# Editing a minibinder against a rhodanese-related sulfurtransferase

The target was a rhodanese-related sulfurtransferase from Pseudomonadota. Its binding site combined a largely hydrophobic helical patch with neighbouring loops that carried aromatic, acidic and basic side chains.

Target sequence: MYQGLAAARDDPRLPVRPAGAYTERRNRHRPGRFALPPSLPAMQHLSPADAQDLLAQSPETLFIDCRSEMEYLFVGHPKGAHNVPWNDGPDWEVNPHFVQMVKKLAGQASARPVLLICRSGNRSSAAARALEGAGFSNVQFVLHGFEGDLDAQRHRNTVNGWRHDGLPWEQY

Starting minibinder, 75 residues: SAYALLRGGYLLSQRVLNHPNLTEAEKRRHQAEALAAYERFLDAMEDDDDDEGQFSKDDEERVREVQERVKAALA

In silico complex, binder last:
């Protein structure tokens, strides 16, 4: 089948918006002018089990929970994760200091491995792109996040996710 | 919003449960405020007013458990 040109809406995107907020960045592209070679970042989803193995095998990995403060504190979080919200309530605007805060935790070492987790996956993808744009070379995130999907009774942790898989977590 | 109500209740409940330097009067005030904030949170969740789907039924159940702990702390 015919290969489509890269006419995608590839604005360097603002993160989570109510309807696909992670998809657009303002820098729309035109063919043949500022074309960059495609660089597929090694954005890897890790299952919760593989993420725990990564943390065990590479203890220098910076584990970041990019959920809101109350999701981290009240709902619970993976043991060892630092909370750096990608956005936070009640207004849910993107944290403009997100990259700066992660750099501070990393000791300004952008080659340090970073593992992201959010509620179910979406915020981690936006956060990963922001970190890669700032020079982080090794960013991965946890498939299904901490709580996973809602079930039909509006419970979480019954279908998938870090907590469902029985990995170490705590709440305050 | 449901988020703001939870956060207010949480912070006040932590003062009731864990803050060693509050007077008894301060703890009772924070207790009343925490319980009220949590009750409003539960009302908002019942009305399906959690815009982001942030909280689950398990979180509602946990709020009720925390309310009981806060009540018992000063009984």
């Amino acid at each position: 089948m015919y290969q489509g040109l890269a006419a995608a809406r590839d604005d360097p995107r603002l993160p989570v918006r109510p309807a696909g907020a992670y998809t657009e960045r303002r820098n729309r592209h035109r063919p043949g002018r500022f074309a960059l070679p495609p660089s597929l970042p090694a954005m890897q989803h890790l299952s919760p089990a593989d993420a725990q193995d990564l943390l065990a095998q590479s203890p220098e990995t910076l584990f970041i929970d990019c959920r809101s403060e109350m999701e981290y504190l009240f709902v619970g979080h993976p043991k060892g994760a630092h909370n750096v919200p990608w956005n936070d309530g009640p207004d849910w605007e993107v944290n403009p200091h997100f990259v700066q805060m992660v750099k501070k935790l990393a000791g300004q070492a952008s080659a340090r491995p970073v593992l992201l987790i959010c509620r179910s996956g979406n915020r981690s993808s936006a956060a990963a792109r922001a970190l890669e744009g700032a020079g982080f070379s090794n960013v991965q995130f946890v498939l299904h996040g901490f709580e996973g999907d809602l079930d039909a009774q509006r419970h979480r942790n019954t279908v998938n996710g870090w907590r469902h898989d029985g990995l170490p977590w705590e709440q305050y | 919003s449901a988020y703001a109500l939870l956060r207010g209740g949480y912070l006040l409940s932590q003062r009731v449960l864990n803050h060693p330097n509050l007077t008894e009067a301060e703890k009772r005030r924070h207790q009343a405020e925490a319980l009220a904030a949590y009750e409003r949170f539960l009302d908002a969740m019942e009305d399906d007013d959690d815009d982001e789907g942030q909280f689950s039924k398990d979180d509602e159940e946990r709020v009720r458990e925390v309310q009981e702990r806060v009540k018992a702390a000063l009984a």

All structures and binding outcomes here were predicted computationally, and none was measured in an assay. Each design was made from, and compared with, the best one so far, called the parent sequence.

## Helices 1 and 3 at the hydrophobic patch and its rim

Design 1 combined Tyr10Gly and Glu52Met. Tyr10, in binder helix 1, had rested against target Met70, Leu73, Phe74 and Tyr172, and Glu52, in the binder loop before helix 3, against target Trp92. Predicted binding was greatly reduced, and the binder could not be placed reliably. Glycine probably left the hydrophobic patch uncovered and loosened the helix, although the loop edit may have contributed.

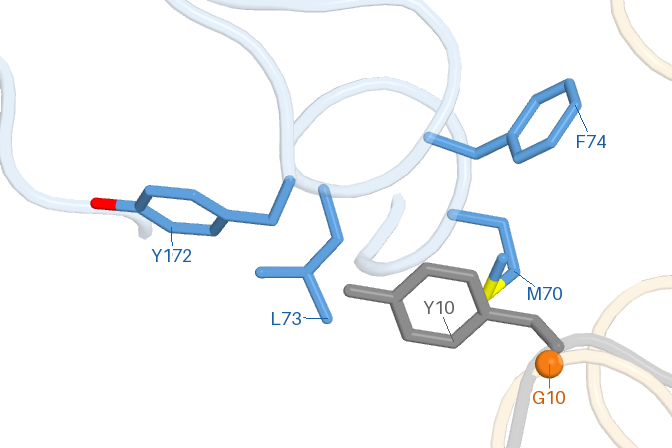
Tyr10Gly overlaid on the parent pose, with the old side chain in gray, the new residue in orange, and target Met70, Leu73, Phe74 and Tyr172 in blue. Each close-up shows one of several predicted models, with close polar atoms joined by dashes; the text goes by what most predictions agree on, which may be fewer bonds.

Design 2 made Tyr10Trp at the same patch, with Lys57Tyr and Arg62Leu in helix 3. Lys57 had formed a backbone-to-backbone hydrogen bond with target Arg154 and touched target His155. Arg62 had lain against target Phe74 and Gln171, hydrogen bonding to the former's backbone. The design underperformed badly in silico, with no dependable pose. Tryptophan may have been too bulky, and leucine could not supply arginine's hydrogen bond, but neither effect was isolated.

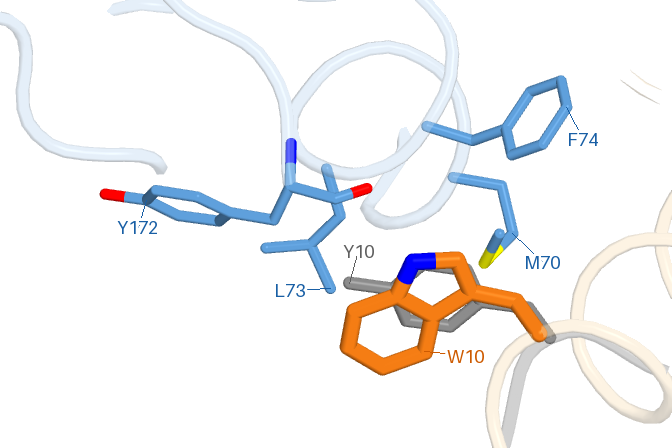
Tyr10Trp overlaid on the parent pose beside target Met70, Leu73, Phe74 and Tyr172.

Design 3 carried Tyr3Met, Ser56Tyr and Glu60Trp. Tyr3, in helix 1, had sat among target Ser68, Met70, Gly89 and Trp92, hydrogen bonding to target Asp88 and the Met70 backbone. Loop residue Ser56 had grazed target Leu150, Arg154 and Arg156, while Glu60 in helix 3 had no consistent partner. The modelled interaction became much weaker and its geometry uncertain. Losing both the ring and the hydroxyl of binder Tyr3 was a plausible cause.

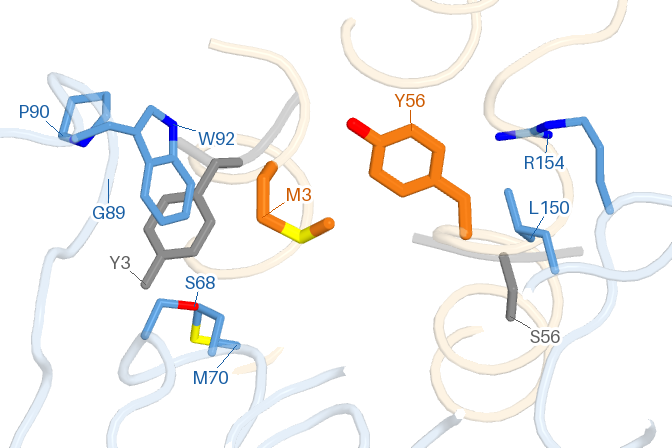
Tyr3Met and Ser56Tyr overlaid on the parent pose near target Ser68, Met70, Trp92, Leu150 and Arg154.

Design 4 introduced Ala4Glu, Lys57Arg and Asp58Thr. Ala4 in helix 1 had made no lasting contact. In helix 3, Lys57 had met target Arg154 and His155, and Asp58 had touched and hydrogen bonded to that histidine. Predicted binding was greatly improved, and this design became the parent sequence.

Binder Glu4 now leaned on target Pro90. Arg57 kept lysine's contacts and also lay against target Arg154, a like-charge pairing that flat guanidinium groups can tolerate. Binder Thr58 hydrogen bonded to the backbone of target Arg156, and binder Glu61 to target His155, while binder Leu6 lost touch with target Met70. A closer fit to the target's basic loop probably helped, but no single edit could be credited.

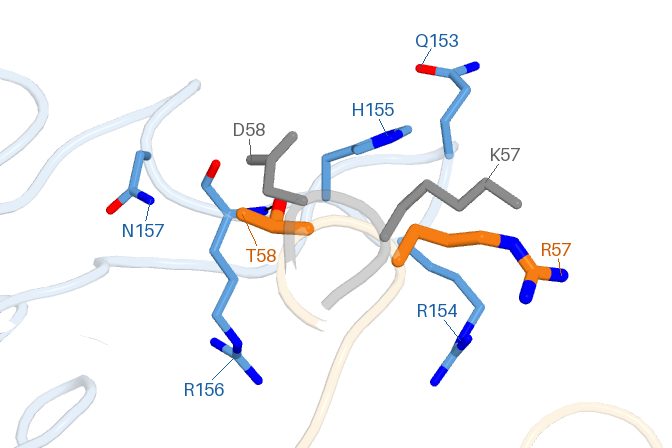
Lys57Arg and Asp58Thr beside the target loop from Gln153 to Asn157.

## The binder loop and the helical contacts around it

Design 5 comprised Arg7Lys, Gln54Glu and Arg57Leu. Arg7, in helix 1, had formed a salt bridge with target Glu69 and touched target Met70. Loop residue Gln54 had rested on target Trp92 and bonded through its backbone to target Arg119, while Arg57 had lain along target Arg154 and His155. By the model, this design was far less likely to bind, and no clear pose emerged. Neither lysine nor leucine reproduces arginine's flat tip, and extra charge in an already acidic binder loop may also have mattered.

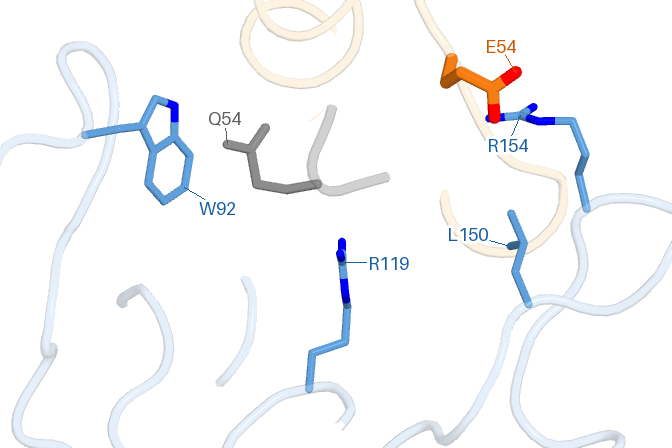
Gln54Glu overlaid on the parent pose near target Trp92, Arg119, Leu150 and Arg154.

Design 6 brought together Ala2Glu, Tyr10Phe and Asn21Gly. Tyr10 had covered the hydrophobic patch, whereas Ala2 in helix 1 and Asn21 in the following loop had no regular target contact. Predicted binding fell sharply, leaving no trustworthy pose. The contacts did not explain this, since phenylalanine preserved the ring.

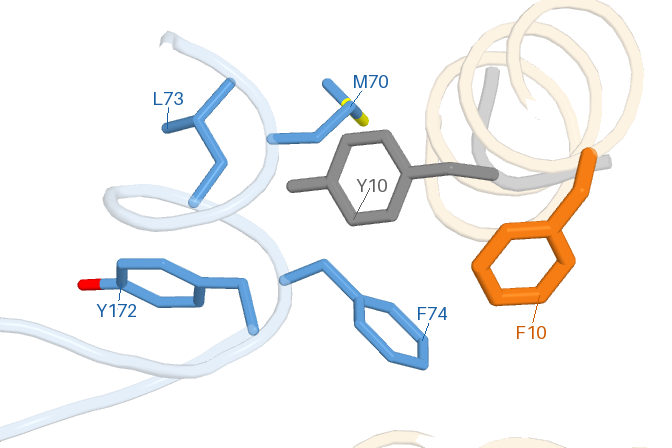
Tyr10Phe overlaid on the parent pose against target Met70, Leu73, Phe74 and Tyr172.

Design 7 paired Gln54Asp with Arg57Lys. The glutamine had contacted target Trp92 and Arg119, and the arginine target Arg154 and His155. Together the edits were expected to hurt severely, and the binder's position was unresolved. Short, charged aspartate may have suited the tryptophan surface poorly, and lysine may have given up arginine's extra packing.

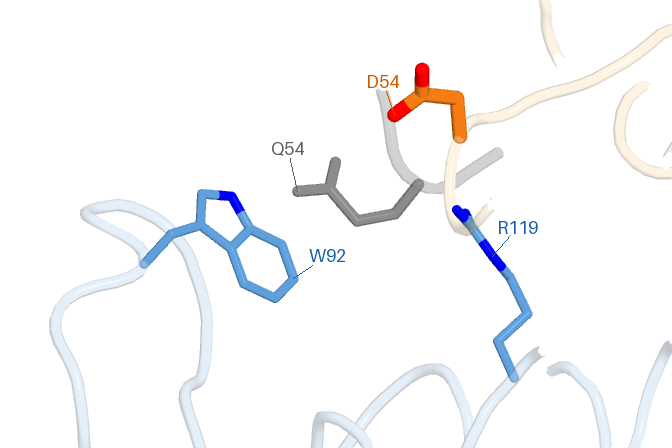
Gln54Asp overlaid on the parent pose beside target Trp92 and Arg119.

Design 8 contained Leu6Gln, Asp51Ile and Arg57Lys. Leu6 in helix 1 had pressed on target Phe74, loop residue Asp51 had brushed target Arg154, and Arg57 had engaged the basic loop. The modelled interaction weakened greatly, with no reliable placement. A polar amide was probably a poor partner for the phenyl ring. Lysine at binder position 57 was again a suspect, though again it came with other edits.

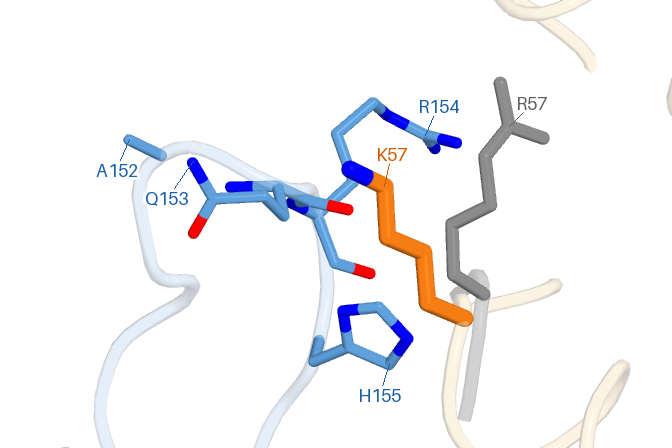
Arg57Lys overlaid on the parent pose beside target Ala152, Gln153, Arg154 and His155.

In design 9 the edits were Phe55Tyr and Arg62Ile. Loop residue Phe55 had only skimmed target Arg119 and Arg154, while Arg62 had stretched across target Phe74 and Gln171. This design fell far short of the parent sequence in silico and gave no convincing pose. Isoleucine, like leucine earlier, may have lacked the reach and polar end suited to this edge of the patch.

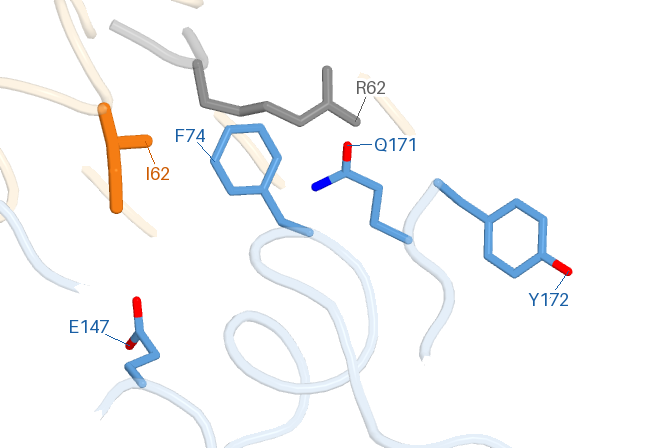
Arg62Ile overlaid on the parent pose near target Phe74, Glu147, Gln171 and Tyr172.

## The start of helix 3 and the target's basic loop

Design 10 joined Gly53Glu to Arg57Trp. Gly53 in the binder loop had lightly touched target Arg119, and Arg57 had rested along target Arg154 and His155. Predicted binding was much reduced, and the complex could not be modelled with confidence. Replacing glycine may have restricted the loop, and the rigid indole may have fitted poorly in arginine's place.

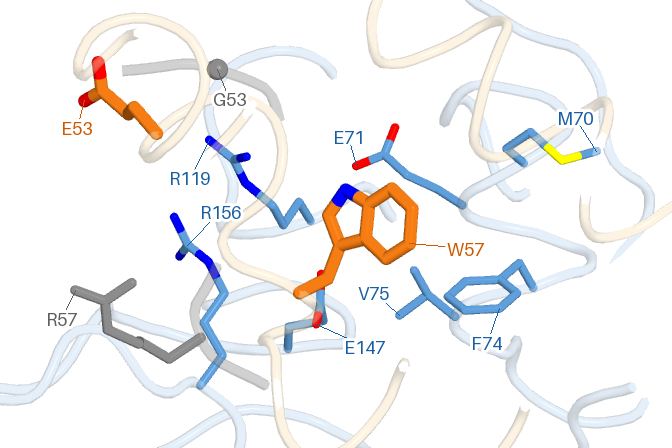
Arg57Trp and Gly53Glu overlaid on the parent pose near target Met70, Phe74, Val75, Arg119 and Arg156.

Design 11 made Asp51Trp and Arg57Thr. Asp51 had been in marginal contact with target Arg154, to which Arg57 had been hydrogen bonded. The design was much less likely to bind, by the model. The binder shifted, and Trp51 found no stable partner. Thr57 touched and hydrogen bonded to target His155 but no longer held target Arg154. Binder Thr58 and Glu61 lost their hydrogen bonds, although Leu6 regained target Met70. These linked losses suggested that the contacts along the basic loop depended on one another.

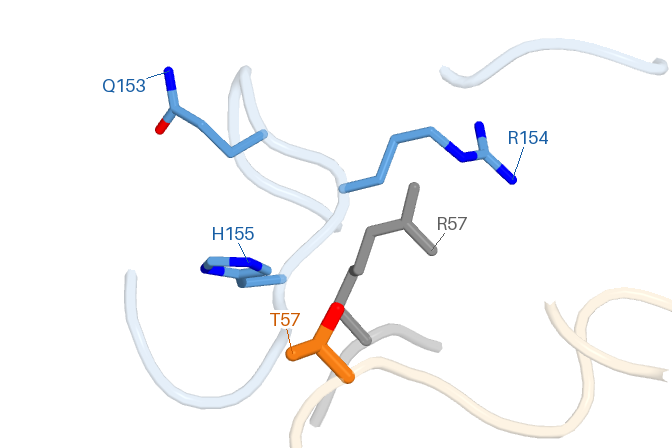
Arg57Thr beside target Gln153, Arg154 and His155.

Design 12 combined Glu4Ala, Arg57Trp and Arg62Leu. The old residues had contacted target Pro90, the basic loop, and target Phe74 and Gln171, respectively. The modelled interaction was far weaker. In an altered pose, Ala4 had no steady partner, Trp57 only grazed target Met70 and Val75, and Leu62 lay on target Phe74 and Val75. Binder Phe55 reached target Glu71 and Trp92, but binder Tyr3, Thr58 and Glu61 lost hydrogen bonds. The new packing apparently did not make up for the lost polar contacts.

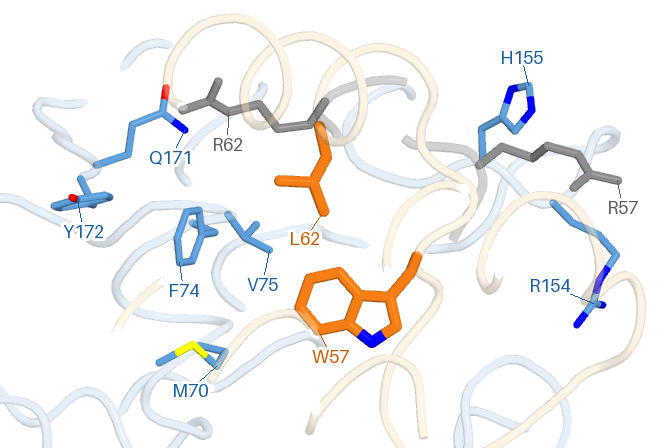
Arg62Leu and Arg57Trp with target Met70, Phe74, Val75, Arg154, His155 and Gln171.

## The aromatic contacts and the adjoining loops

Design 13 carried Tyr3Phe, Gln54Phe and Thr58Met. Tyr3 had hydrogen bonded to target Asp88 and the Met70 backbone, Gln54 had contacted target Trp92 and Arg119, and Thr58 had bonded to the backbone of target Arg156. Predicted binding dropped steeply. The binder moved, and Phe3 kept much of the packing but none of the hydrogen bonding. Phe54 settled on target Glu71 and Trp92, Met58 touched target Val75, and binder Arg57 separated from target Arg154. Exchanging polar groups for nonpolar ones probably cost more than was gained, even with binder Gln14 reaching target Tyr172 and binder Tyr38 reaching target Phe74.

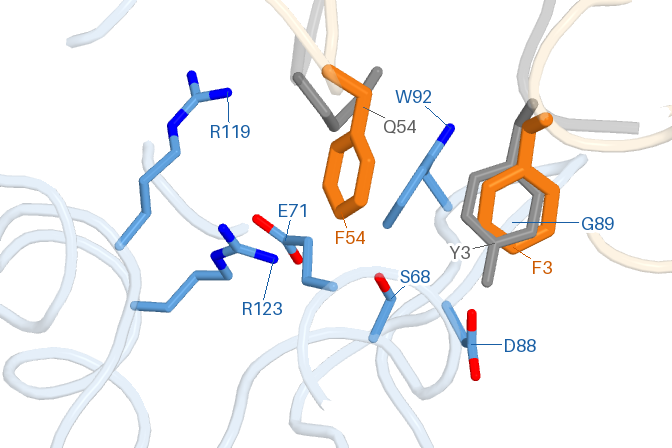
Tyr3Phe and Gln54Phe with target Ser68, Glu71, Asp88, Trp92 and Arg119.

Design 14 introduced Gln14Val, Thr58Asp and Val63Ala. Gln14 in helix 1 had brushed target Tyr172, Thr58 had bonded to target Arg156, and Val63 in helix 3 had rested on target Phe74. The design underperformed by a wide margin in silico. Val14 made no lasting contact, and Ala63 scarcely reached the phenyl ring. Asp58 kept threonine's bond and also engaged target His155, while binder Glu61 lost its bond to that histidine. Thinner packing and competition between the carboxylates were both plausible causes.

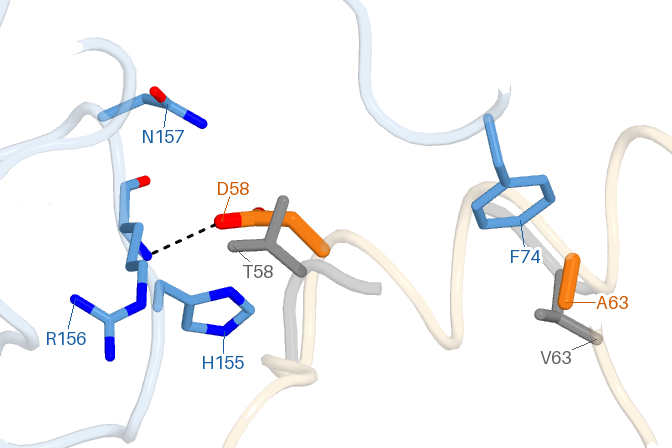
Thr58Asp and Val63Ala with target Phe74, His155, Arg156 and Asn157.

Design 15 paired Tyr10Phe with Gln54Gly. Tyr10 had covered target Met70, Leu73, Phe74 and Tyr172, and Gln54 had contacted target Trp92 and Arg119. It outperformed the parent sequence in silico, and both edits were carried forward.

In the shifted pose, Phe10 kept all of tyrosine's partners. Gly54 gave up target Trp92 but retained the backbone bond to target Arg119. Binder Tyr3, Leu6 and Leu11 gained packing against target Pro90, Met70 and Leu5, respectively, and the charges of binder Arg57 and target Arg154 were no longer close. Glycine's flexibility may have let the binder settle, though the edits were not separated. Since phenylalanine was tolerated here, the result of design 6 probably reflected the surrounding sequence.

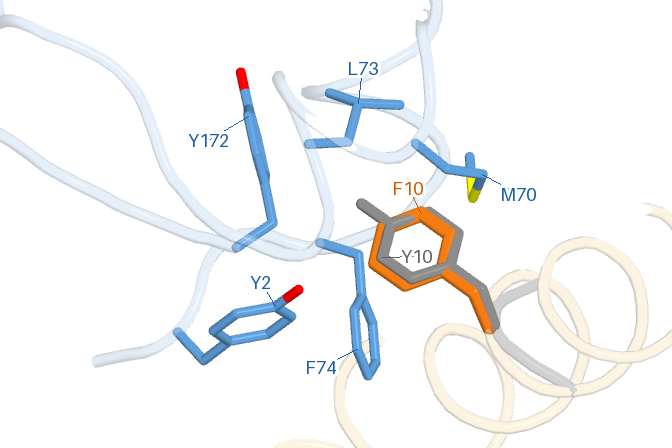
Tyr10Phe, with the earlier binder overlaid on the new pose, near target Met70, Leu73, Phe74 and Tyr172.

Design 16 comprised Gln14Leu and Asp49Lys. Gln14 had grazed target Gly4, Leu5 and Tyr172. Loop residue Asp49 had formed salt bridges with target Arg119 and Arg156 and a backbone hydrogen bond to target Arg154. The edits were expected to hurt greatly and were not kept. The pose changed, and although Leu14 rested on target Tyr172, Lys49 had no stable partner. Binder Tyr38 and Asp47 lost packing, and binder Tyr3 lost its bond to the target Met70 backbone. Reversing a charge beside a cluster of arginines was the likeliest cause.

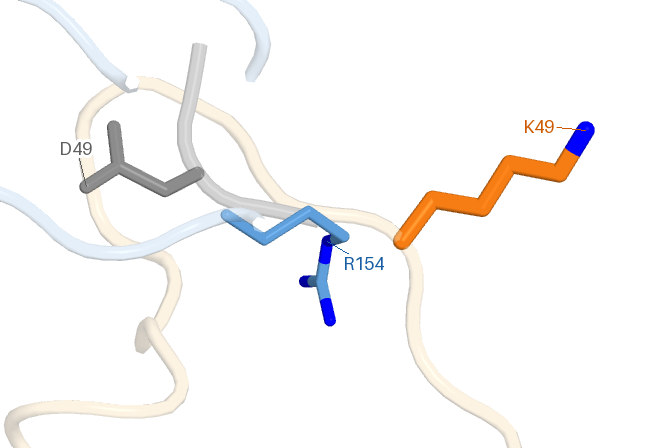
Asp49Lys near target Arg154, with the earlier binder overlaid on the new pose.

## The whole interface

Design 15 was the best overall, with a confidently modelled interface and predicted binding far above that of the starting minibinder. It carried Ala4Glu, Tyr10Phe, Gln54Gly, Lys57Arg and Asp58Thr.

Final sequence: SAYELLRGGFLLSQRVLNHPNLTEAEKRRHQAEALAAYERFLDAMEDDDDDEGGFSRTDEERVREVQERVKAALA

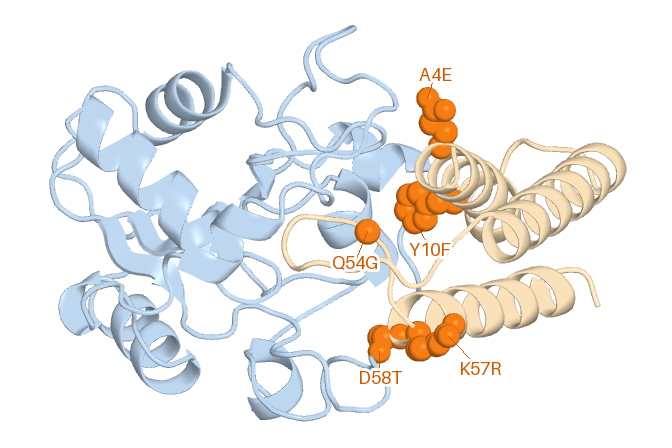
The final complex, with the target in pale blue, the binder in pale orange, and side chains that differ from the start as orange spheres.

Because edits always came in groups, preferences at single positions remained inferences. On helix 1, the predictions favored tyrosine at position 3, where it could both pack and hydrogen bond, and phenylalanine or tyrosine at position 10 over the hydrophobic patch. Binder Arg7 paired with target Glu69, and binder Glu4 touched target Pro90. Target Phe74 was surrounded by the binder's hydrophobic Leu6, Tyr38, Val63 and Val66, together with the long, hydrogen-bonding Arg62.

At the basic rim, the predictions favored an acidic, flexible binder loop. Its Asp47, Asp49 and Asp51 formed salt bridges with target arginines, and its Gly53 and Gly54 bonded through the backbone to target Arg119. Binder Arg57, Thr58 and Glu61 supplied the hydrogen bonds to target Arg154, Arg156 and His155, respectively. The changes to avoid, by the model, were positive charge at binder position 49, glycine or tryptophan at 10, acidic or aromatic residues at 54, replacement of Tyr3, Arg57 or Arg62, and hydrophobic bulk added at the expense of these polar contacts.